Side-chain edits in an antibody Fv against a winged helix-turn-helix protein

Target sequence: MTAQNQFDPSDTTKGRQRATLYTDLRKGTVSTIHAREVLGIMSPAARIMELRRQGHKIVTRAARVVDAAGVSHRSAIYELIVGAA

Starting Fv sequence: VH: DVQLQESGPSLVKPSQTLSLTCSVTGDSIRYHSWSWIRKFPGNRLEYMGYVYYRGYAFYNPSLKSRISITRDTSKNQYYLDLNSVTTEDTATYYCANSNFRYWGQGTLVTVSA VL: DIVLTQSPATLSVTPGNSVSLSCRASQSIQFFVHWYQQKSHESPRLLIKYGTYRLSGIPSRFRGRGRGTRFRLSINSVETEDFGMYFCQQVFEEPFTFGGGTKLEIK

Computed backbone of the complex, before any changes:
Amino acid sequence: MTAQNQFDPSDTTKGRQRATLYTDLRKGTVSTIHAREVLGIMSPAARIMELRRQGHKIVTRAARVVDAAGVSHRSAIYELIVGAA
Amino acid sequence: DVQLQESGPSLVKPSQTLSLTCSVTGDSIRYHSWSWIRKFPGNRLEYMGYVYYRGYAFYNPSLKSRISITRDTSKNQYYLDLNSVTTEDTATYYCANSNFRYWGQGTLVTVSA
Amino acid sequence: DIVLTQSPATLSVTPGNSVSLSCRASQSIQFFVHWYQQKSHESPRLLIKYGTYRLSGIPSRFRGRGRGTRFRLSINSVETEDFGMYFCQQVFEEPFTFGGGTKLEIK
């Protein structure tokens, strides 16, 4: 993303979010917290559903994550199955 | 291509802290989770925990009072500290990435007087 | 913790024959199981993810199946390179526990 203004009001759109999320999923698992706080994707579940509709094999699992206050939370974690035989 | 490599001492005395480093190349550790696993003599594997974005971590409850997993994103390394070790902590220690596709080669740590 | 029980502990087989390795979970883990091979002095090698997805480069003679609490790894026409330890791992909830392993050895 450049600082340059774009003519399309959907510049922060679902398409850009899917591309960002896909790139990260190819590197490893991505949690809901990660998607929101690092990738700026407020509705990761929706983007995952759309990626699945595009034919990507993505598994959702629960994870237990301890936050900075020491509290354990369940959060969704997504994993892209790349090049599955 | 992601590579992980464990480093640290091979011998630790009882009651000391076991400290290991996992060096990662081919990807940044800044985002995904990064795990430690150990294999005891007799082929038993134990999942120890992971460190995640912003230093969030999970620790196996069996170890939670003794274990700390941290990271240094500027060095692209993450660390295992296991306090108050006993001979029962003798094991081969592995680092692995979030989807378990990539593992380090493993490092044997012996806890002995 | 979710306990995974692998059976048998040791499985002796003549090369060319087929085998099935069992992994049973103490509660439903849906399809959230991984299978590994580990040979002496090597790191675990991930074979099958999420019950059925064979990784690239893994021979097609390896097949995972099962759902819920009962899982199997089949090896059709065992080859001499297949002997070693096999572990299942649940990835349903932390800690991501492993089974006790099955040793596959020549009969």
């Amino acid at each position: 993303m450049t600082a340059q203004n774009q003519f399309d009001p959907s510049d922060t759109t679902k398409g850009r979010q899917r591309a960002t999320l896909y790139t990260d999923l190819r590197k490893g698992t991505v949690s809901t917290i990660h998607a929101r706080e690092v990738l700026g994707i407020m509705s990761p579940a929706a983007r995952i559903m759309e990626l699945r509709r595009q034919g990507h094999k993505i598994v959702t699992r629960a994870a237990r994550v301890v936050d900075a206050a020491g509290v354990s939370h369940r959060s969704a974690i997504y994993e892209l199955i790349v090049g599955a035989a | 291509d992601v590579q992980l490599q464990e480093s640290g001492p091979s011998l630790v005395k009882p009651s000391q802290t076991l400290s290991l480093t996992c060096s990662v190349t081919g990807d940044s550790i800044r985002y995904h989770s990064w795990s430690w696993i150990r294999k005891f003599p007799g082929n038993r594997l134990e999942y120890m925990g992971y460190v995640y974005y912003r230093g969030y971590a999970f620790y196996n409850p069996s170890l939670k009072s003794r274990i700390s997993i941290t990271r240094d994103t500027s060095k692209n390394q993450y660390y295992l500290d296991l306090n108050s070790v006993t001979t029962e902590d003798t094991a081969t220690y592995y680092c692995a990435n979030s989807n378990f596709r990539y593992w380090g080669q493993g490092t044997l740590v012996t806890v002995s007087a | 913790d979710i306990v995974l029980t692998q059976s048998p502990a040791t499985l002796s087989v003549t090369p060319g024959n087929s085998v099935s390795l069992s992994c049973r979970a103490s509660q439903s883990i849906q399809f959230f199981v991984h299978w590994y091979q580990q040979k002496s002095h090597e790191s675990p090698r991930l074979l099958i993810k999420y019950g059925t997805y064979r990784l690239s480069g893994i021979p097609s003679r390896f097949r995972g199946r099962g759902r819920g609490t009962r899982f199997r790894l089949s090896i059709n026409s065992v080859e001499t390179e297949d002997f070693g330890m096999y572990f299942c791992q649940q990835v349903f909830e932390e800690p991501f526990t492993f089974g006790g392993g099955t040793k596959l050895e020549i009969k």

The target was a winged helix-turn-helix domain-containing protein from Betaproteobacteria. Its residues appear without a prefix, while H: and L: mark the binder's heavy and light chains, each numbered sequentially. In the starting complex, the heavy chain covered a helical stretch from D24 to V38, including the G28–T29 loop, and reached V65–D67. The light chain lay against strand residues V59, R61 and E79. All structures and outcomes here were computed, and real binding may differ.

The first round combined H:N99T in CDR-H3 with L:F32K in CDR-L1. The asparagine had only grazed G28, T29 and E79, while the phenylalanine lay against V59 and R61. The modelled interface improved, and the variant became the parent, the design on which further edits were made. H:T99 packed against G28 and E79, perhaps helped by its methyl group, and L:K32 hydrogen-bonded to the T60 backbone. Either could have supplied the gain.

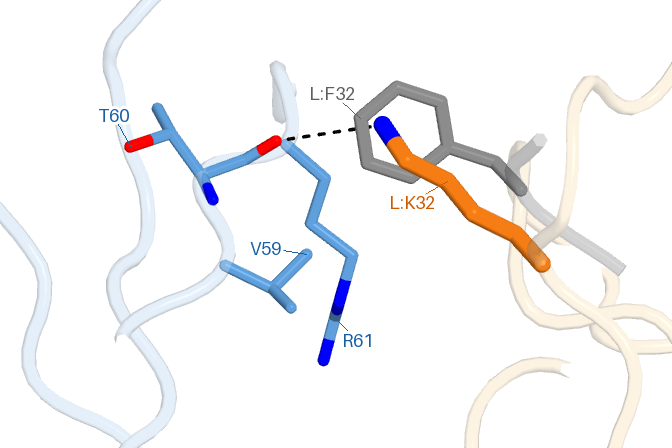
L:F32K beside target V59, T60 and R61, with the old side chain gray, the new one orange and the target blue. In every panel, a dashed line is a polar contact in that particular model; a bond that most other predictions lack is treated as absent in the text.

Round 2 tried H:D27W/H:Y56F/L:E94W, at positions that lightly touched K27, V66–A68 and A63, respectively. The calculation strongly disfavored the variant, which could not be placed reliably on the target. Exchanging acids for bulky tryptophans may have suited this lysine- and arginine-rich surface poorly.

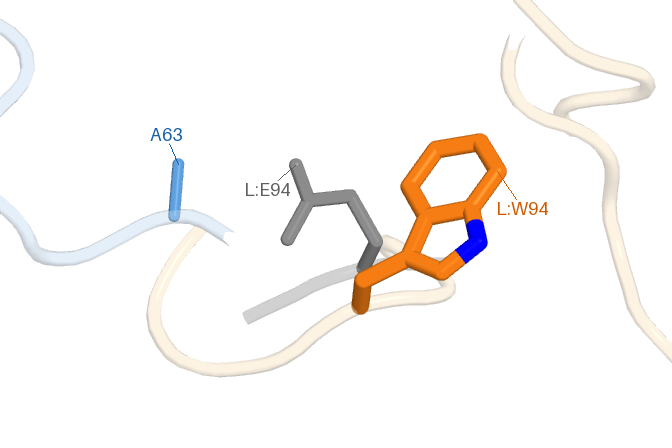
L:E94W near A63, with the variant overlaid on the parent's pose.

In round 3 the edits were H:H32R/H:Y52D/L:K32F. H:H32 had nestled against D24, K27 and G28 and bonded to the T29 backbone, H:Y52 had rested on V65, and L:K32 had bonded to T60. The result was far inferior by the score. With no dependable binding arrangement, the loss could not be traced to one edit.

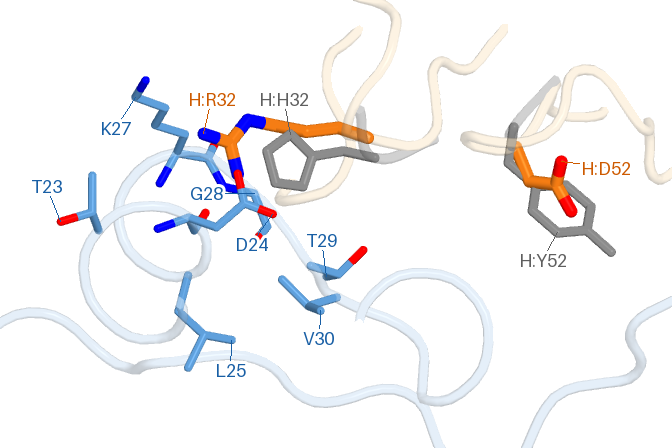
H:H32R/H:Y52D overlaid on the parent's pose, with target T23–L25 and K27–V30.

Round 4 introduced H:Y52S/H:Y56K/H:T99N, replacing side chains that packed on V65, brushed V66–A68 and packed on G28 and E79, respectively. The modelled interaction got weaker. H:S52 had no lasting contact, H:K56 only skimmed V66, and H:N99 kept E79 but lost G28. Thinner packing across these positions was a plausible cause.

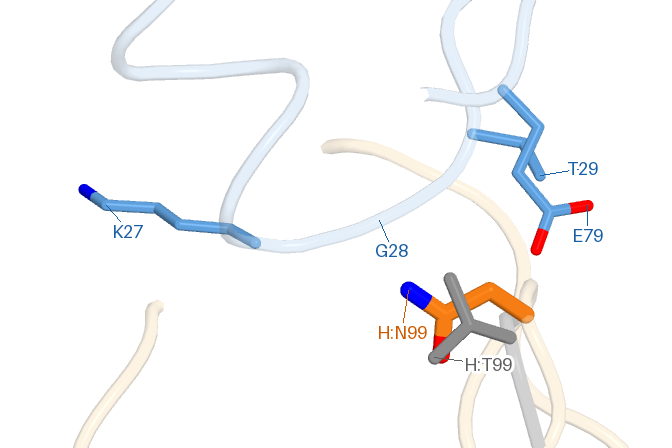
H:T99N with target K27, G28, T29 and E79.

Round 5 paired H:Y53W with L:F31L. The CDR-H2 tyrosine had lain along helix residues I33, E37 and V38, hydrogen-bonding to E37, and the CDR-L1 phenylalanine had covered V59. This variant was a poorer predicted binder. The tryptophan added H34 to its packing but lost the E37 bond, the leucine left V59, and H:R54 picked up A68. More ring surface apparently did not compensate for the other changes.

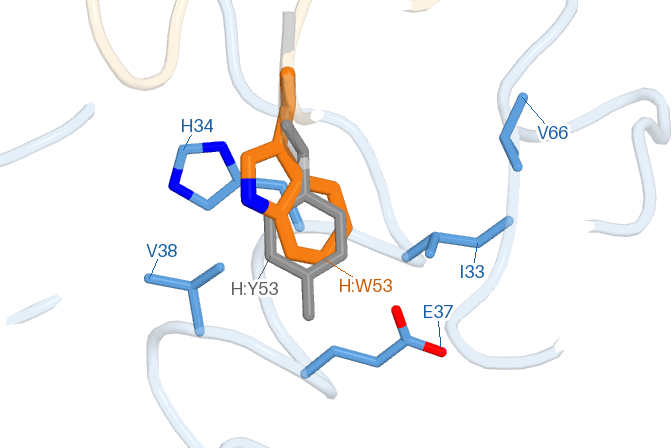
H:Y53W with target I33, H34, E37, V38 and V66.

Round 6 made H:Y53F/H:R54T/L:V91S. Besides the helix contacts of H:Y53, these positions supplied a salt bridge from H:R54 to E37 and a faint touch from L:V91 to R61. The modelled interface deteriorated sharply, leaving the Fv's placement uncertain. Removing both the hydroxyl and the positive charge that served E37 may have contributed.

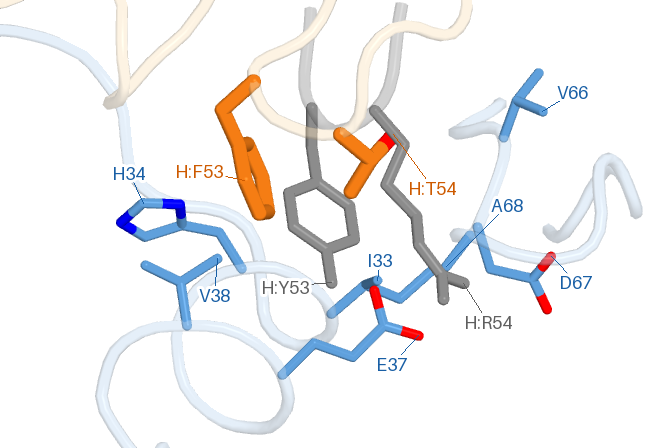
H:Y53F/H:R54T with target I33, H34, E37, V38 and V66–A68.

H:Y50R/L:F31Y followed in round 7. H:Y50 had just reached R64, and L:F31 sat on V59. Predicted binding was much poorer, and no trustworthy complex emerged. An arginine placed near R64 could have been repelled, although the edits were not separated.

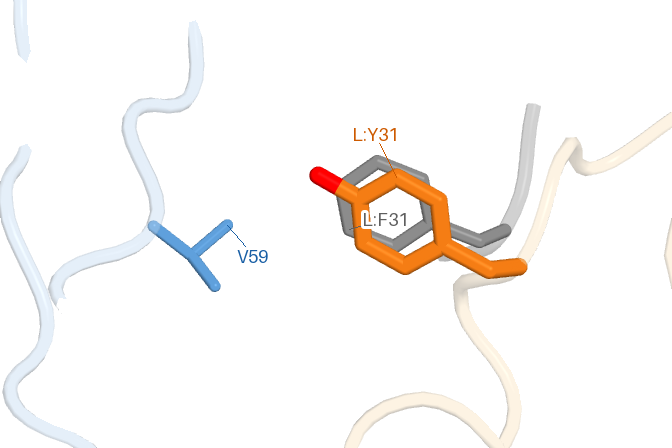
L:F31Y beside target V59.

Round 8 tested H:N97R/L:S56W/L:F96W. H:N97 had marginal contact with K27 and L:F96 with R61, while L:S56 had no consistent partner. The calculation heavily disfavored this combination and gave no reliable orientation. All the replacements were larger, and one put positive charge near K27, so crowding or repulsion was conceivable.

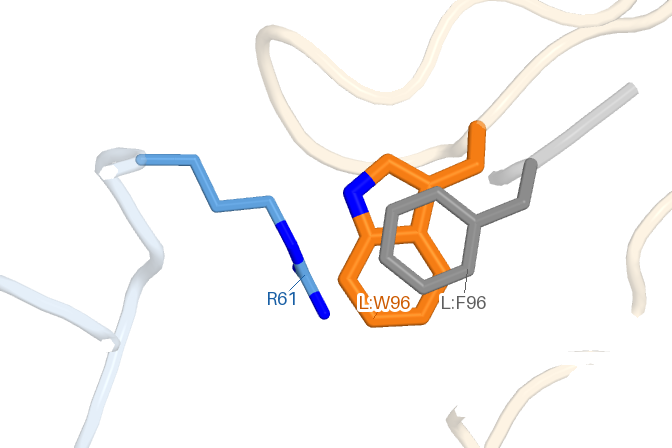
L:F96W beside target R61.

Round 9 brought H:S98D/L:F31D/L:T52N. The CDR-H3 serine had hydrogen-bonded to the side chain and backbone of T29, L:F31 had packed on V59, and L:T52 stood clear of the target. The modelled interaction got stronger, and this variant became the parent. H:D98 kept the T29 bonds and added packing on G28, while neither new light-chain residue made steady contact. Elsewhere, L:Y50 settled against R61 and L:E94 formed a salt bridge with R74, although H:Y53 left I33 and L:K32 lost its T60 bond. Added negative charge may have suited the basic surface, and the L:F31 contact with V59 was evidently dispensable here.

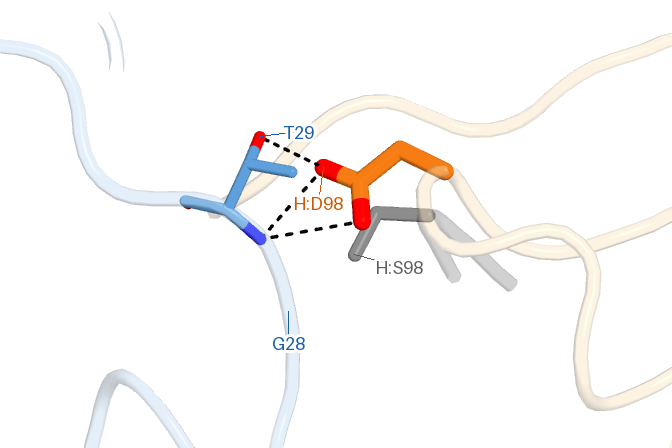
H:S98D with target G28 and T29.

Round 10 applied H:D27V/H:Y52N/L:L55V. In this parent H:D27 formed a salt bridge with K27, H:Y52 packed on V65, and L:L55 skimmed V82 and G83. The variant was about level by the score and was not kept. H:V27 still packed on K27, but the other new residues lost contact, and H:Y50 and L:E94 released R64. New hydrogen bonds from the H:G26 backbone to K27 and from H:Y53 to the H34 backbone may have offset these losses.

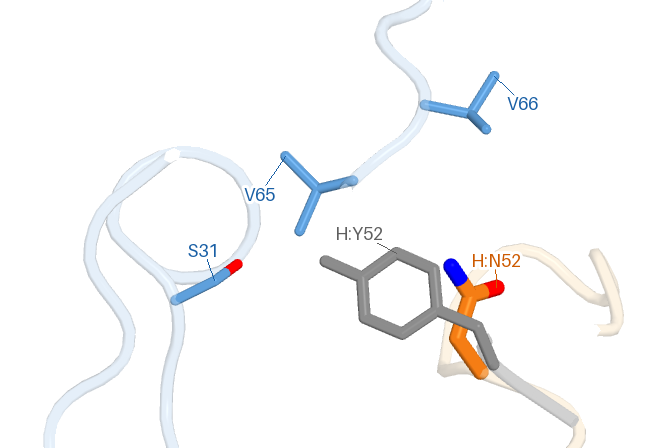
H:Y52N with target S31, V65 and V66.

The edits of round 11 were H:H32Y/H:T99N/L:E94P. H:H32 and H:T99 held the region around G28, while L:E94 in CDR-L3 bonded to the R64 backbone and paired with R74. The modelled interface deteriorated greatly. H:Y32 bonded to the D24 backbone instead of T29 and reached H34, H:N99 and L:P94 made only glancing contacts, and H:D27 lost K27. Proline offers neither a charge nor a hydrogen-bond donor, and both ends of the interface probably loosened together.

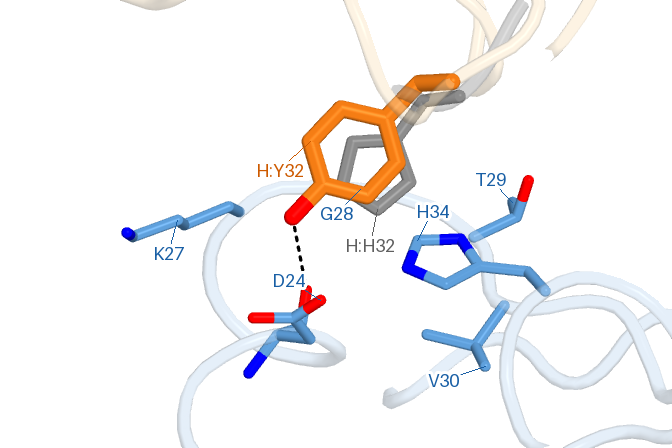
H:H32Y with target D24, K27–V30 and H34.

Round 12 examined H:Y31I/H:D98N/H:R101V. The CDR-H1 tyrosine had spanned H34 and V38, the aspartate held T29, and the arginine brushed V82. This design was inferior by the score. H:I31 packed on H34 and bonded to it through its own backbone but missed V38, H:N98 preserved the loop contacts, and H:V101 made none. The H:D27–K27 and L:E94–R74 salt bridges also disappeared, which, with the reduced helix coverage, might explain the decline.

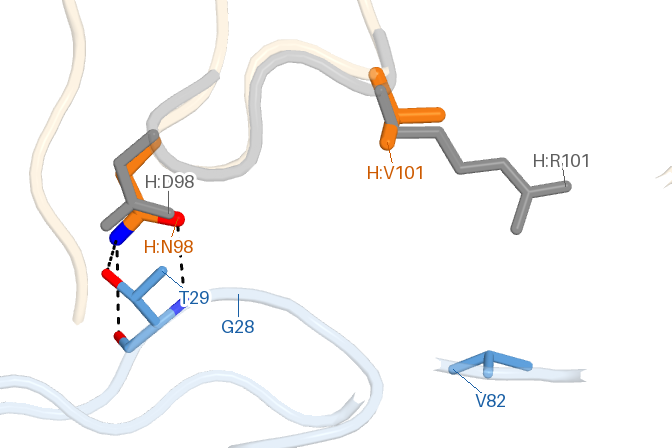
H:D98N/H:R101V with target G28, T29 and V82.

Round 13 combined H:Y52D/H:A57Y/L:F96Y. H:Y52 had rested on V65, H:A57 had no stable contact, and L:F96 scarcely reached R61. The variant was a better predicted binder and became the parent. H:Y57 packed on V66 and formed a backbone-to-backbone hydrogen bond with it, while L:Y96 bonded to R61, presumably through its added hydroxyl. These gains seemed to outweigh the faint V65 contact left at H:D52 and the loss of the H:R54–E37 salt bridge. H:Y52D had also appeared in round 3, so it was tolerable in at least some contexts.

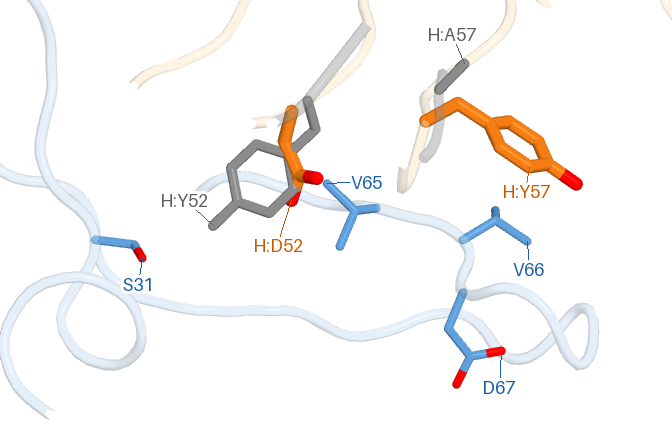
H:Y52D/H:A57Y with target S31 and V65–D67.

Round 14 tried H:H32R/H:D98S/L:N52K. The histidine lay against D24, K27 and G28, both it and the aspartate bonded to T29, and the asparagine was away from the target. The modelled interaction was essentially unchanged, and the parent stayed. H:R32 kept the T29 backbone bond and added a salt bridge with D24, H:S98 retained the T29 bonds, and L:K52 found no partner. The contacts did not explain why the new bridge brought no net gain.

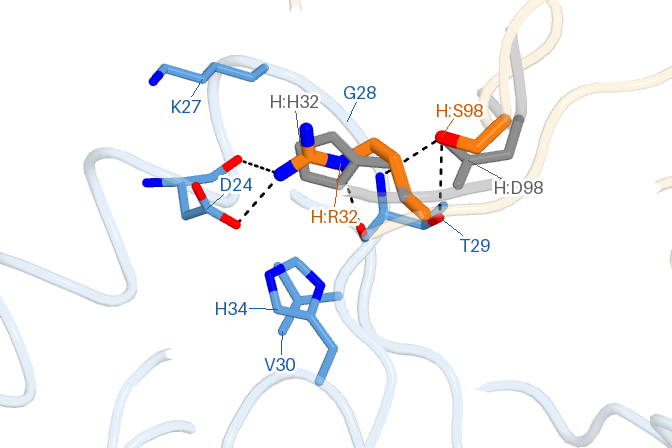
H:H32R/H:D98S with target D24, K27–V30 and H34.

Round 15 paired H:Y53P with H:D98S. The tyrosine now packed on H34 and V38 and bonded to the H34 backbone, while the aspartate held T29. The calculation had no clear preference, so the parent was retained. H:P53 touched only H34, and serine again preserved the T29 bonds. H:R54 regained its E37 salt bridge and H:Y56 reached I33, possibly making up for the missing aromatic ring.

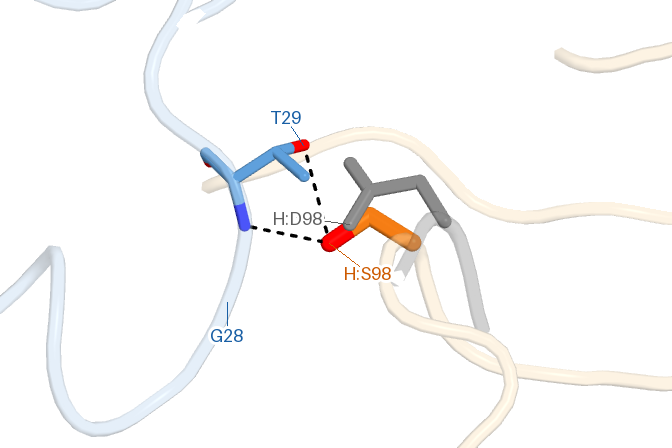
H:D98S with target G28 and T29.

The best design was therefore that of round 13, carrying H:Y52D/H:A57Y/H:S98D/H:N99T and L:F31D/L:F32K/L:T52N/L:F96Y. It was a far better predicted binder than the starting Fv, and its interface was modelled with confidence.

Final Fv sequence: VH: DVQLQESGPSLVKPSQTLSLTCSVTGDSIRYHSWSWIRKFPGNRLEYMGYVDYRGYYFYNPSLKSRISITRDTSKNQYYLDLNSVTTEDTATYYCANDTFRYWGQGTLVTVSA VL: DIVLTQSPATLSVTPGNSVSLSCRASQSIQDKVHWYQQKSHESPRLLIKYGNYRLSGIPSRFRGRGRGTRFRLSINSVETEDFGMYFCQQVFEEPYTFGGGTKLEIK

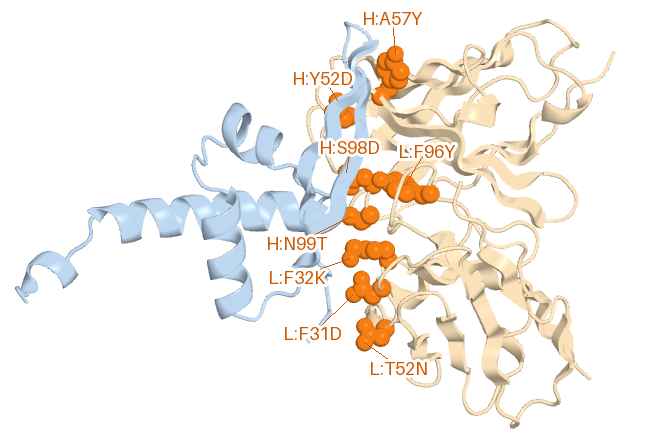
The whole final complex, with the target pale blue, the binder pale orange and side chains that differ from the start as orange spheres.

Because edits always came in groups, the preferences at single positions remained inferences. At the G28–T29 loop, the predictions favored a small hydrogen-bonding residue at H:98, either aspartate or serine, and threonine over asparagine at H:99. Histidine or arginine at H:32 could hold the T29 backbone, and tyrosine at H:31 covered H34 and V38. Along the strands, they favored tyrosines that pack or hydrogen-bond: H:Y50, H:Y56 and H:Y57 along R64–D67, L:Y50 and L:Y96 at R61, and L:Y53 on I81. Charged residues completed the interface, with L:E94 at R64, L:K32 against R61 and L:K49 paired with E79, whereas H:52 and L:31 needed no aromatic ring. The predictions disfavored combinations that introduced tryptophan, placed arginine at H:50 or H:97 near the target's own positive charges, replaced L:E94, or removed the polar groups of H:Y53 and H:R54 together.